Mutating a nanobody against an Agathobacter response regulator

The target was a response regulator from Agathobacter, with this sequence: MRVLNIEDDTFKHNDICKALSGCGIKDIEWSNNLADGWKQIKNSIDSNNPYDLIITDMYYPDEPGGREEQSGDVLIDRVIKNKITIPVILCSSVNLKYPEIYGCVYYSRERNWEADMQKLVNSLVAG

The starting nanobody, numbered sequentially along its chain, was: QVQLVESGGGSAQPGGSLRLSCAVSGSTSNIYLMGWFRQAPGKQRELVARILSIGDRTNYADSVKGRFTISRDNGWNTVYLQSNSLKPEDSAVYYCNVRAPSGSPLEEDTYWGQGTQVTVSS

Here is the predicted structure of the unmutated complex.
Amino acid sequence: MRVLNIEDDTFKHNDICKALSGCGIKDIEWSNNLADGWKQIKNSIDSNNPYDLIITDMYYPDEPGGREEQSGDVLIDRVIKNKITIPVILCSSVNLKYPEIYGCVYYSRERNWEADMQKLVNSLVAG
Amino acid sequence: QVQLVESGGGSAQPGGSLRLSCAVSGSTSNIYLMGWFRQAPGKQRELVARILSIGDRTNYADSVKGRFTISRDNGWNTVYLQSNSLKPEDSAVYYCNVRAPSGSPLEEDTYWGQGTQVTVSS
């Protein structure tokens, strides 16, 4: 399973990698902004080796070195608008409902968000 | 090609309101999102608000939340910015921004208007 994680916080990225390692997933690519993440998605499709899962935060820069913005909304809109069928999980410190995508994980140090992530990911592998 | 024309800028008193409009013409099918950016002298251009095609979801800069409202018409021919409770720090050139698919798969083009000046007296 090839996973792309779009996240500008290194600590949170490492936490996500640890949770996915618990599912036996080690092929995790990382992008810290919208422009690069989108380019990685496009390149994966163009090379006939698409990601199997996209994990995105809500807040990260549109461009490398830019200000944090609500770029997760823009990423999701692009995926849906272009009819890309790769499952998307929103992993956000805000507890959001996002019915247009595969799932949401509420990331909080006071919750077992890892179990929520692992449940969503295991459902993809089992299917 | 997409062409953008802003209007509705001008002068306002603190606490006043302005309604910015951006007329979108040309091949407008499949517009991905529309937005407003602003740039004050000596500062970087910043996002003010944007509206996405999926679910009409909106994003706002923290500095304008609760004061500014972005909206669009049903045909994506016009995007509006209702700017209420204006402050001197809102003074800037406001640019309309549109992103739409290009002719190449999964690529997009970005279009900018010429800008409209908003000036809020101190």

All structures and effects on binding described here were computed rather than measured, and may be mistaken.

The first mutant added S53H and N59Y to the starting nanobody, which served as the template, and predicted affinity decreased. In CDR2, Ser53 had made a hydrogen bond to target Asp77, while Asn59 had made one to target Asp73 and rested against Gln70. Bulky rings may have suited these short polar contacts poorly, but the mutant could not be placed reliably on the target. The template was kept.

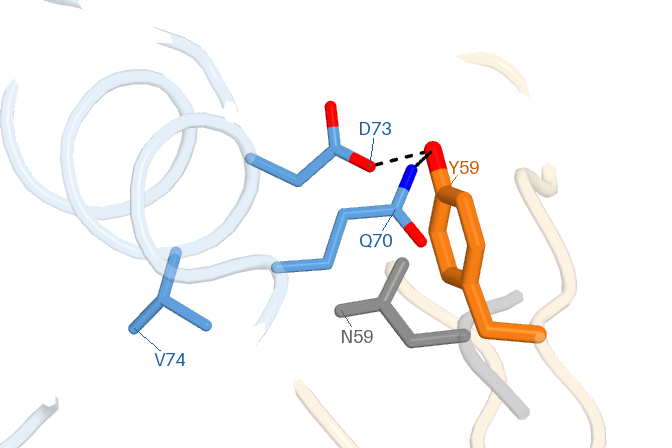
N59Y is shown with the old side chain in gray, the new one in orange, and target Gln70, Asp73 and Val74 in blue. Each close-up shows one of several predicted models, with close polar atoms joined by dashes; some don't hold up in repeat predictions, and the text doesn't count them.

With Y32T and S53P, the nanobody was predicted to bind more weakly than the template. Tyr32 in CDR1 had lain against target Lys81, and threonine offered less surface for that contact. Proline lacked the hydroxyl with which serine could bond to target Asp77, and may also have bent CDR2. No dependable structure emerged to test either idea, and both mutations were dropped.

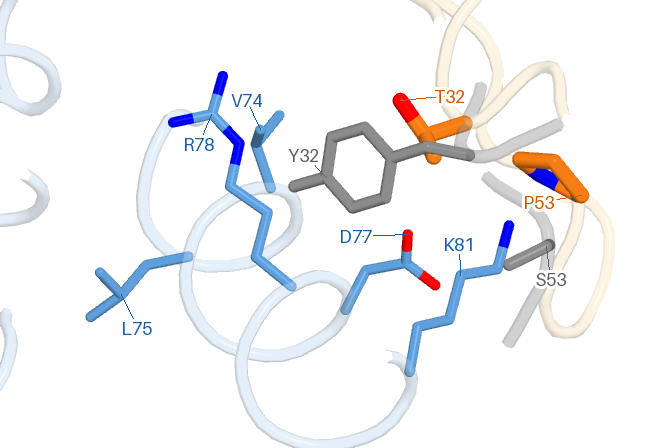
Y32T and S53P are shown near target Val74, Asp77, Arg78 and Lys81.

The pair R50F and N59T was predicted to be harmful and was set aside. Arg50 in CDR2 had formed a salt bridge with target Asp62 and touched Val74. Phenylalanine could not supply that charge, and threonine may have been too short to replace the bond from Asn59 to target Asp73, although the mutant's position remained uncertain.

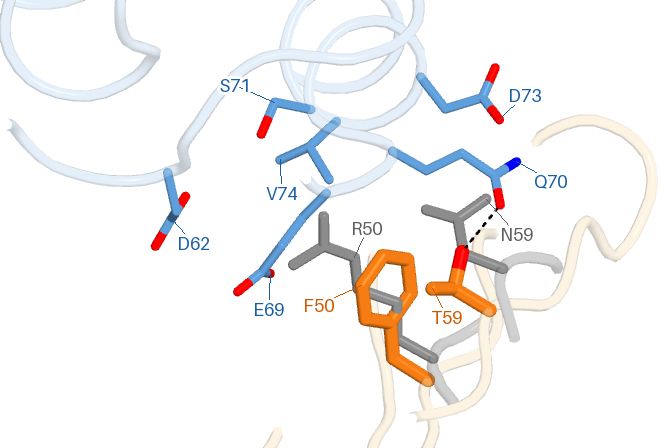
R50F and N59T appear with target Asp62, Gln70, Asp73 and Val74.

Next came I54L in CDR2 and P101L in CDR3, and predicted affinity increased greatly. Leu54 kept the contacts of isoleucine with target Asp77, Ile80 and Glu100, including a backbone hydrogen bond to Asp77, and also reached Ile76. Pro101 had made no steady contact, whereas Leu101 lay against target Lys81, whose long hydrocarbon stem can accommodate a nonpolar neighbor. Nanobody Ser53 also gained a backbone hydrogen bond to Asp77. Fuller coverage of this target helix probably helped, though neither mutation could be credited separately. This mutant became the template.

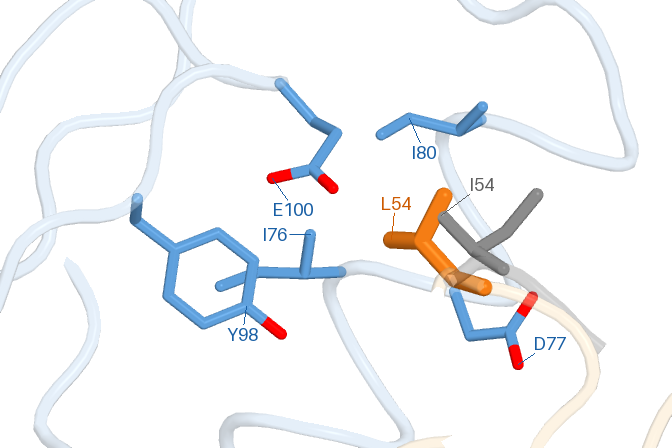
I54L is shown among target Ile76, Asp77, Ile80, Tyr98 and Glu100.

On that template, L106I caused a large decrease in predicted affinity. Leu106 in CDR3 had nestled among target Lys42, Ile45, Asn82 and Ile84. Isoleucine has the same size but branches nearer the backbone, which may have mattered in this version of the loop. With no reliable structure for the mutant, the contacts did not explain so large a loss. The template kept its leucine.

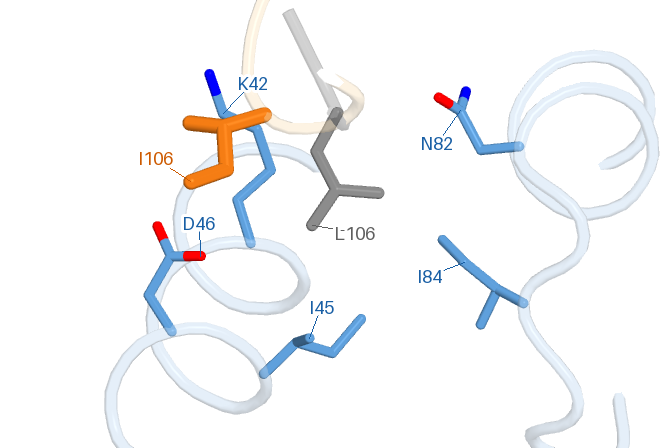
L106I is overlaid on the template's pose, beside target Lys42, Ile45, Asn82 and Ile84.

A mutant carrying L52A and R99E was predicted to bind far more weakly and was not retained. Leu52 in CDR2 had covered target Asp73, Val74 and Asp77, a surface that alanine was probably too small to fill. Arg99 in CDR3 had sat near the like charge of target Arg78, so glutamate might have relieved a repulsion. The mutant had no clear binding position, however, and the two effects could not be separated.

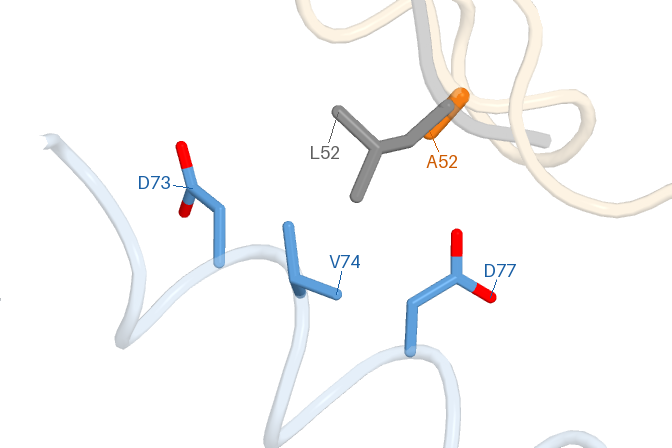
L52A is overlaid on the template's pose, next to target Asp73, Val74 and Asp77.

When L54Y was combined with T58F, the modelled interface deteriorated sharply. Leu54 had fitted against target Ile76, Asp77, Ile80 and Glu100, while Thr58 had only grazed target Gln70. An aromatic ring may have been too large at either CDR2 site, but the new contacts could not be established. The template stayed as it was.

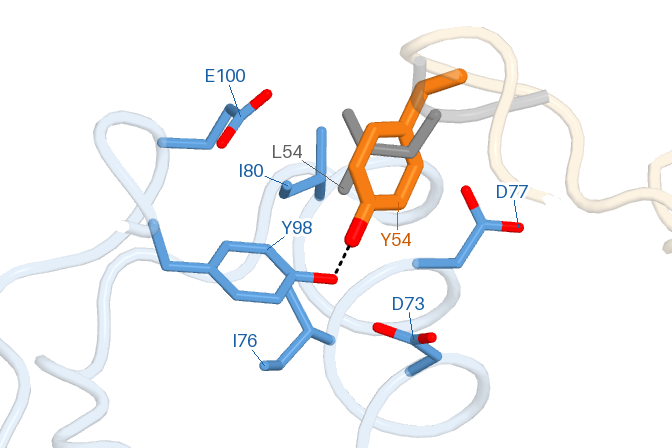
L54Y appears with target Ile76, Asp77, Ile80, Tyr98 and Glu100.

R99E and L106I were then tried together, and predicted affinity increased. Glu99 formed a salt bridge with target Arg78, turning a likely repulsion into an attraction. Ile106 kept the contacts with target Lys42, Ile45, Asn82 and Ile84 and added Trp38. Nearby, nanobody Glu108 gained a hydrogen bond to Trp38 and switched its salt bridge from Arg78 to Lys42, while nanobody Tyr32 lost a hydrogen bond to Arg78.

Because L106I alone had been predicted to be very harmful on the same template, the comparison pointed to R99E as the helpful mutation, at least alongside Ile106. It also suggested that the earlier loss with L52A and R99E owed more to the alanine. The mutant with Glu99 and Ile106 became the template.

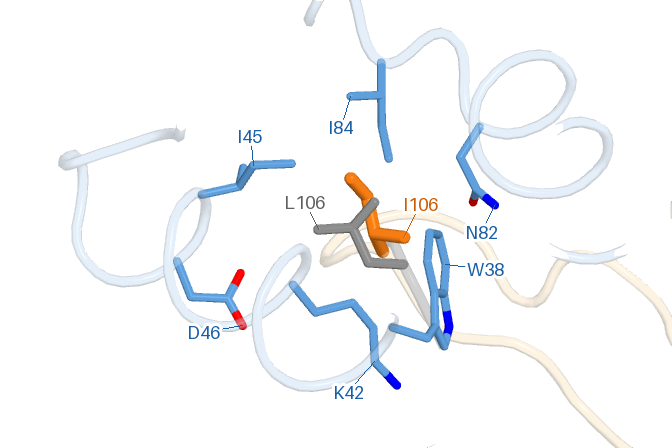
L106I is shown among target Trp38, Lys42, Ile45, Asn82 and Ile84.

R50H with T58S was predicted to be very harmful. Histidine, shorter than arginine and mostly neutral, was unlikely to preserve the salt bridge from position 50 to target Asp62. Thr58 had made only glancing contact with target Gln70, so the lost arginine seemed the likelier cause, though no trustworthy structure confirmed it. Neither mutation was carried forward.

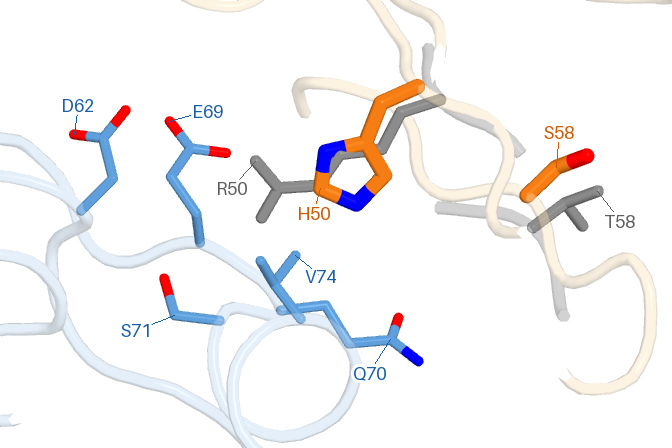
R50H and T58S are shown near target Asp62, Glu69, Gln70 and Val74.

Predicted affinity fell steeply with Y32T and R57E, leaving the template unchanged. Tyr32 had leaned on target Arg78 and Lys81. Arg57 in CDR2 had lain against target Tyr98, made a hydrogen bond to it and formed a salt bridge with Glu100. The mutant's placement was unresolved, but glutamate would have brought a negative charge toward Glu100, and threonine would probably have covered less of the helix than tyrosine.

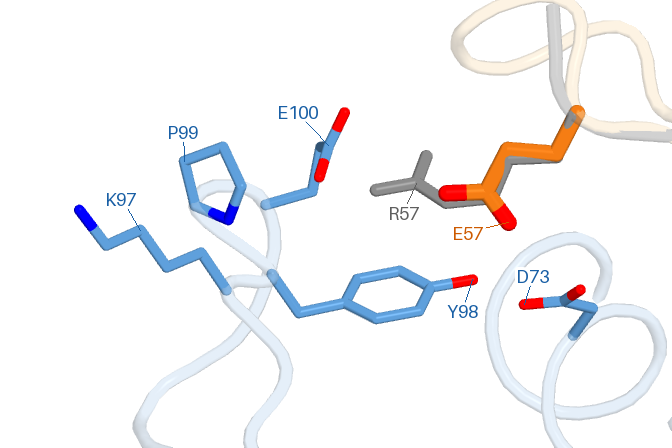
R57E is overlaid on the template's pose, near target Asp73, Tyr98 and Glu100.

The CDR3 mutations I106D and E108V made the modelled interface deteriorate severely, and both were discarded. Asp106 left the site that isoleucine had occupied among target Trp38, Lys42, Ile45, Asn82 and Ile84, and touched Lys39 instead, plausibly because a carboxylate is costly to bury among nonpolar groups. Val108 rested against target Arg78 but lost the hydrogen bond to Trp38 and the salt bridge with Lys42. A new contact between nanobody Leu101 and target Asn82 did not compensate.

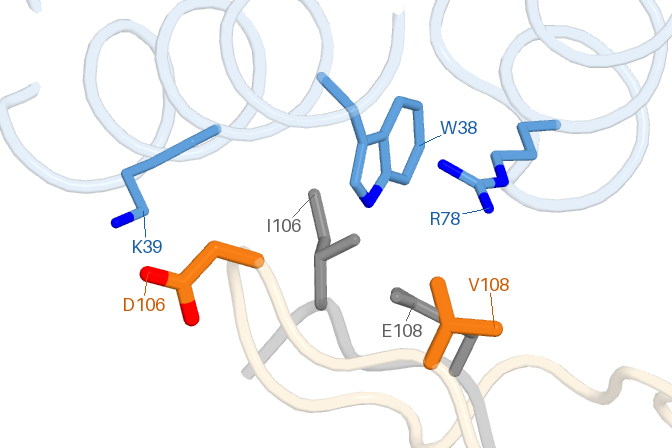
I106D and E108V appear with target Trp38, Lys39 and Arg78, with the old nanobody overlaid on the new pose.

The mutant with L52F and I106T was predicted to bind much more weakly than the template, which was retained. Phenylalanine may have crowded target Asp73, Val74 and Asp77, where Leu52 had fitted. Threonine offered less nonpolar surface than Ile106 to target Trp38, Ile45 and Ile84. Both explanations rested on the old contacts, since the new complex could not be modelled with confidence.

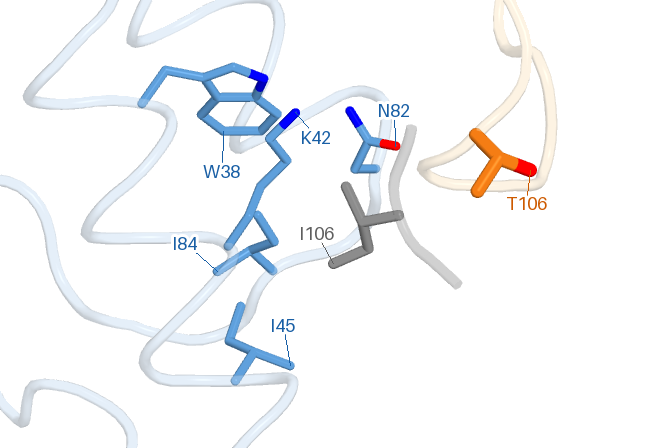
I106T is overlaid on the template's pose, among target Trp38, Lys42, Ile45, Asn82 and Ile84.

The single mutation E107D in CDR3 was predicted to be helpful. Glu107 had formed a salt bridge with target Lys42, and Asp107 did the same, so the contacts did not explain the gain. One possibility was that the shorter side chain gave up less freedom of movement in making the bridge. This mutant became the template.

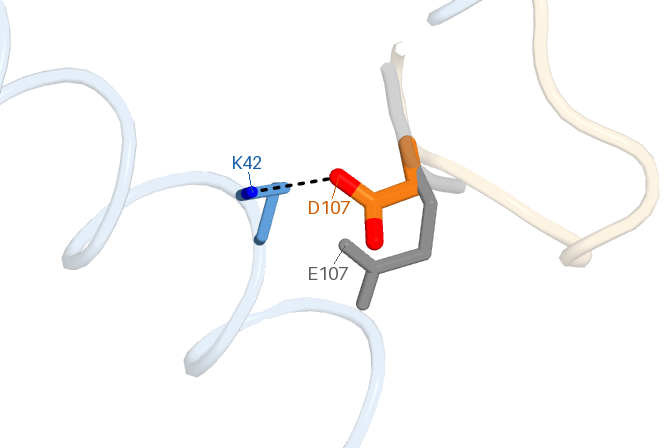
E107D is shown beside target Lys42.

Introducing R57W and L101E greatly decreased predicted affinity. Tryptophan could in principle have lain against target Tyr98, but could not replace the salt bridge from Arg57 to target Glu100. Glutamate offered an opposite charge to target Lys81, yet had less nonpolar surface than the leucine that had rested there. No convincing binding arrangement showed which change mattered more, and both were rejected.

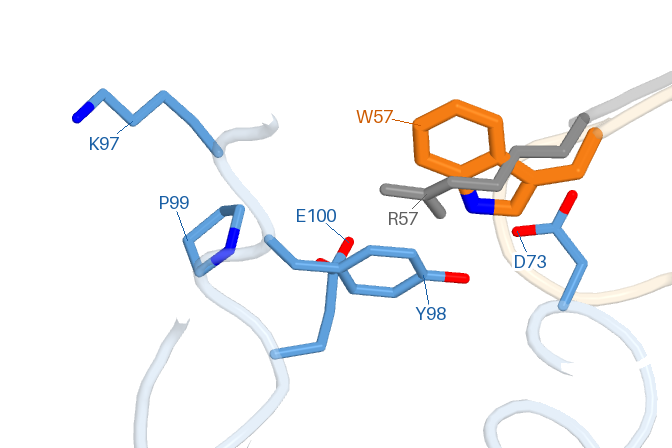
R57W appears with target Asp73, Lys97, Tyr98, Pro99 and Glu100.

With R50K and G55K in CDR2, binding was predicted to be far weaker, and the template was kept. Lysine preserved the charge of Arg50 but not its reach or its forked tip, which may have mattered for pairing with target Asp62. Gly55 had only brushed target Glu100, and adding a side chain might have strained the loop. The mutant's structure was too uncertain to distinguish these causes.

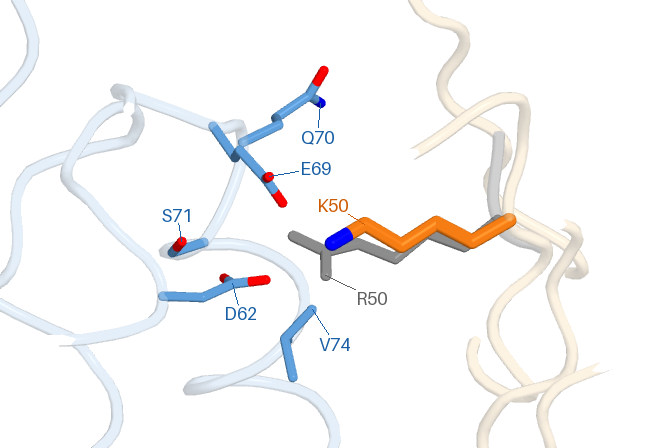
R50K is shown near target Asp62, Glu69, Gln70, Ser71 and Val74.

S53V on its own was predicted to be very harmful and was not adopted. Ser53 had held target Asp77 through both side-chain and backbone hydrogen bonds. Val53 made only faint contact with target Asp77 and Lys81, and nanobody Leu54 lost its own backbone bond to Asp77. The small serine therefore seemed both to bond directly and to let the neighboring backbone approach the carboxylate.

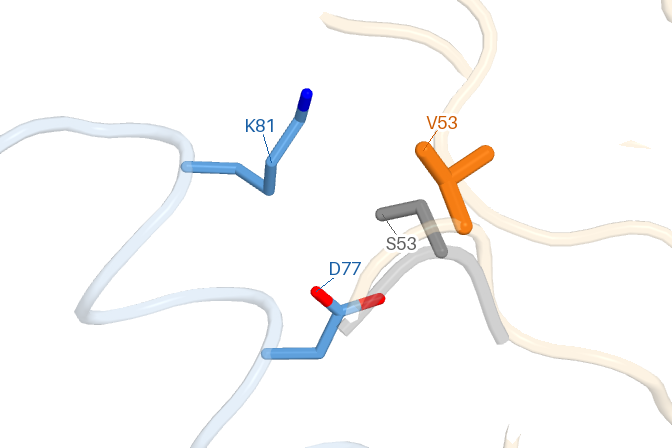
S53V is shown beside target Asp77 and Lys81.

The best design overall carried I54L, R99E, P101L, L106I and E107D. It was predicted to bind far more tightly than the starting nanobody, and its interface was modelled with confidence. Its sequence was: QVQLVESGGGSAQPGGSLRLSCAVSGSTSNIYLMGWFRQAPGKQRELVARILSLGDRTNYADSVKGRFTISRDNGWNTVYLQSNSLKPEDSAVYYCNVEALSGSPIDEDTYWGQGTQVTVSS

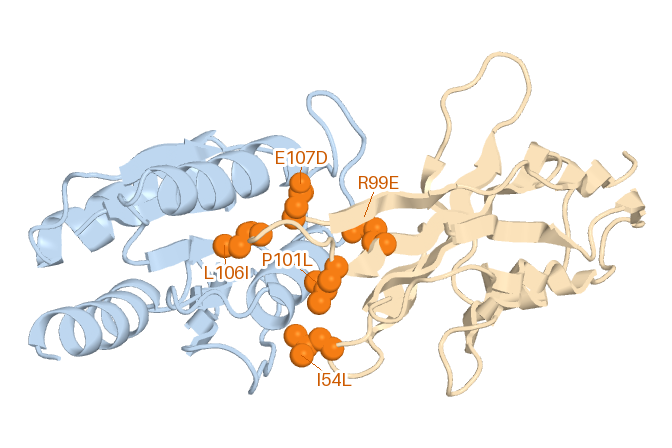
The whole final complex is shown with the target in pale blue, the nanobody in pale orange and the side chains that differ from the start as orange spheres.

The predictions favored a binder that covered the target helix from Asp73 to Lys81 with well-fitted side chains. In the nanobody these were Tyr32, Leu33 and the leucines at 52, 54 and 101. Hydrogen bonds accompanied this packing, from Ser53 and the adjoining backbone to target Asp77 and from Asn59 to target Asp73. A second nonpolar site, around target Trp38, Ile45 and Ile84, suited an aliphatic residue at nanobody position 106, with isoleucine favored only in the company of Glu99.

The predictions also favored charges matched to each part of the target. Nanobody Arg50 and Arg57 faced target Asp62 and Glu100, respectively, while framework Glu46 paired with target Arg67. CDR3 did best with acidic residues: Glu99 paired with target Arg78, Asp107 paired with target Lys42, and Glu108, in the final model, bonded to target Trp38 and again bridged to Arg78.

The clearest change to avoid was replacing the nanobody's small, hydrogen-bonding Ser53. With less certainty, because the mutations came in pairs, the predictions also argued against replacing Arg50, Arg57 or Asn59, shrinking Tyr32 or Leu52, putting aromatic rings at 52 or 54, and placing polar or charged side chains at 101 or 106.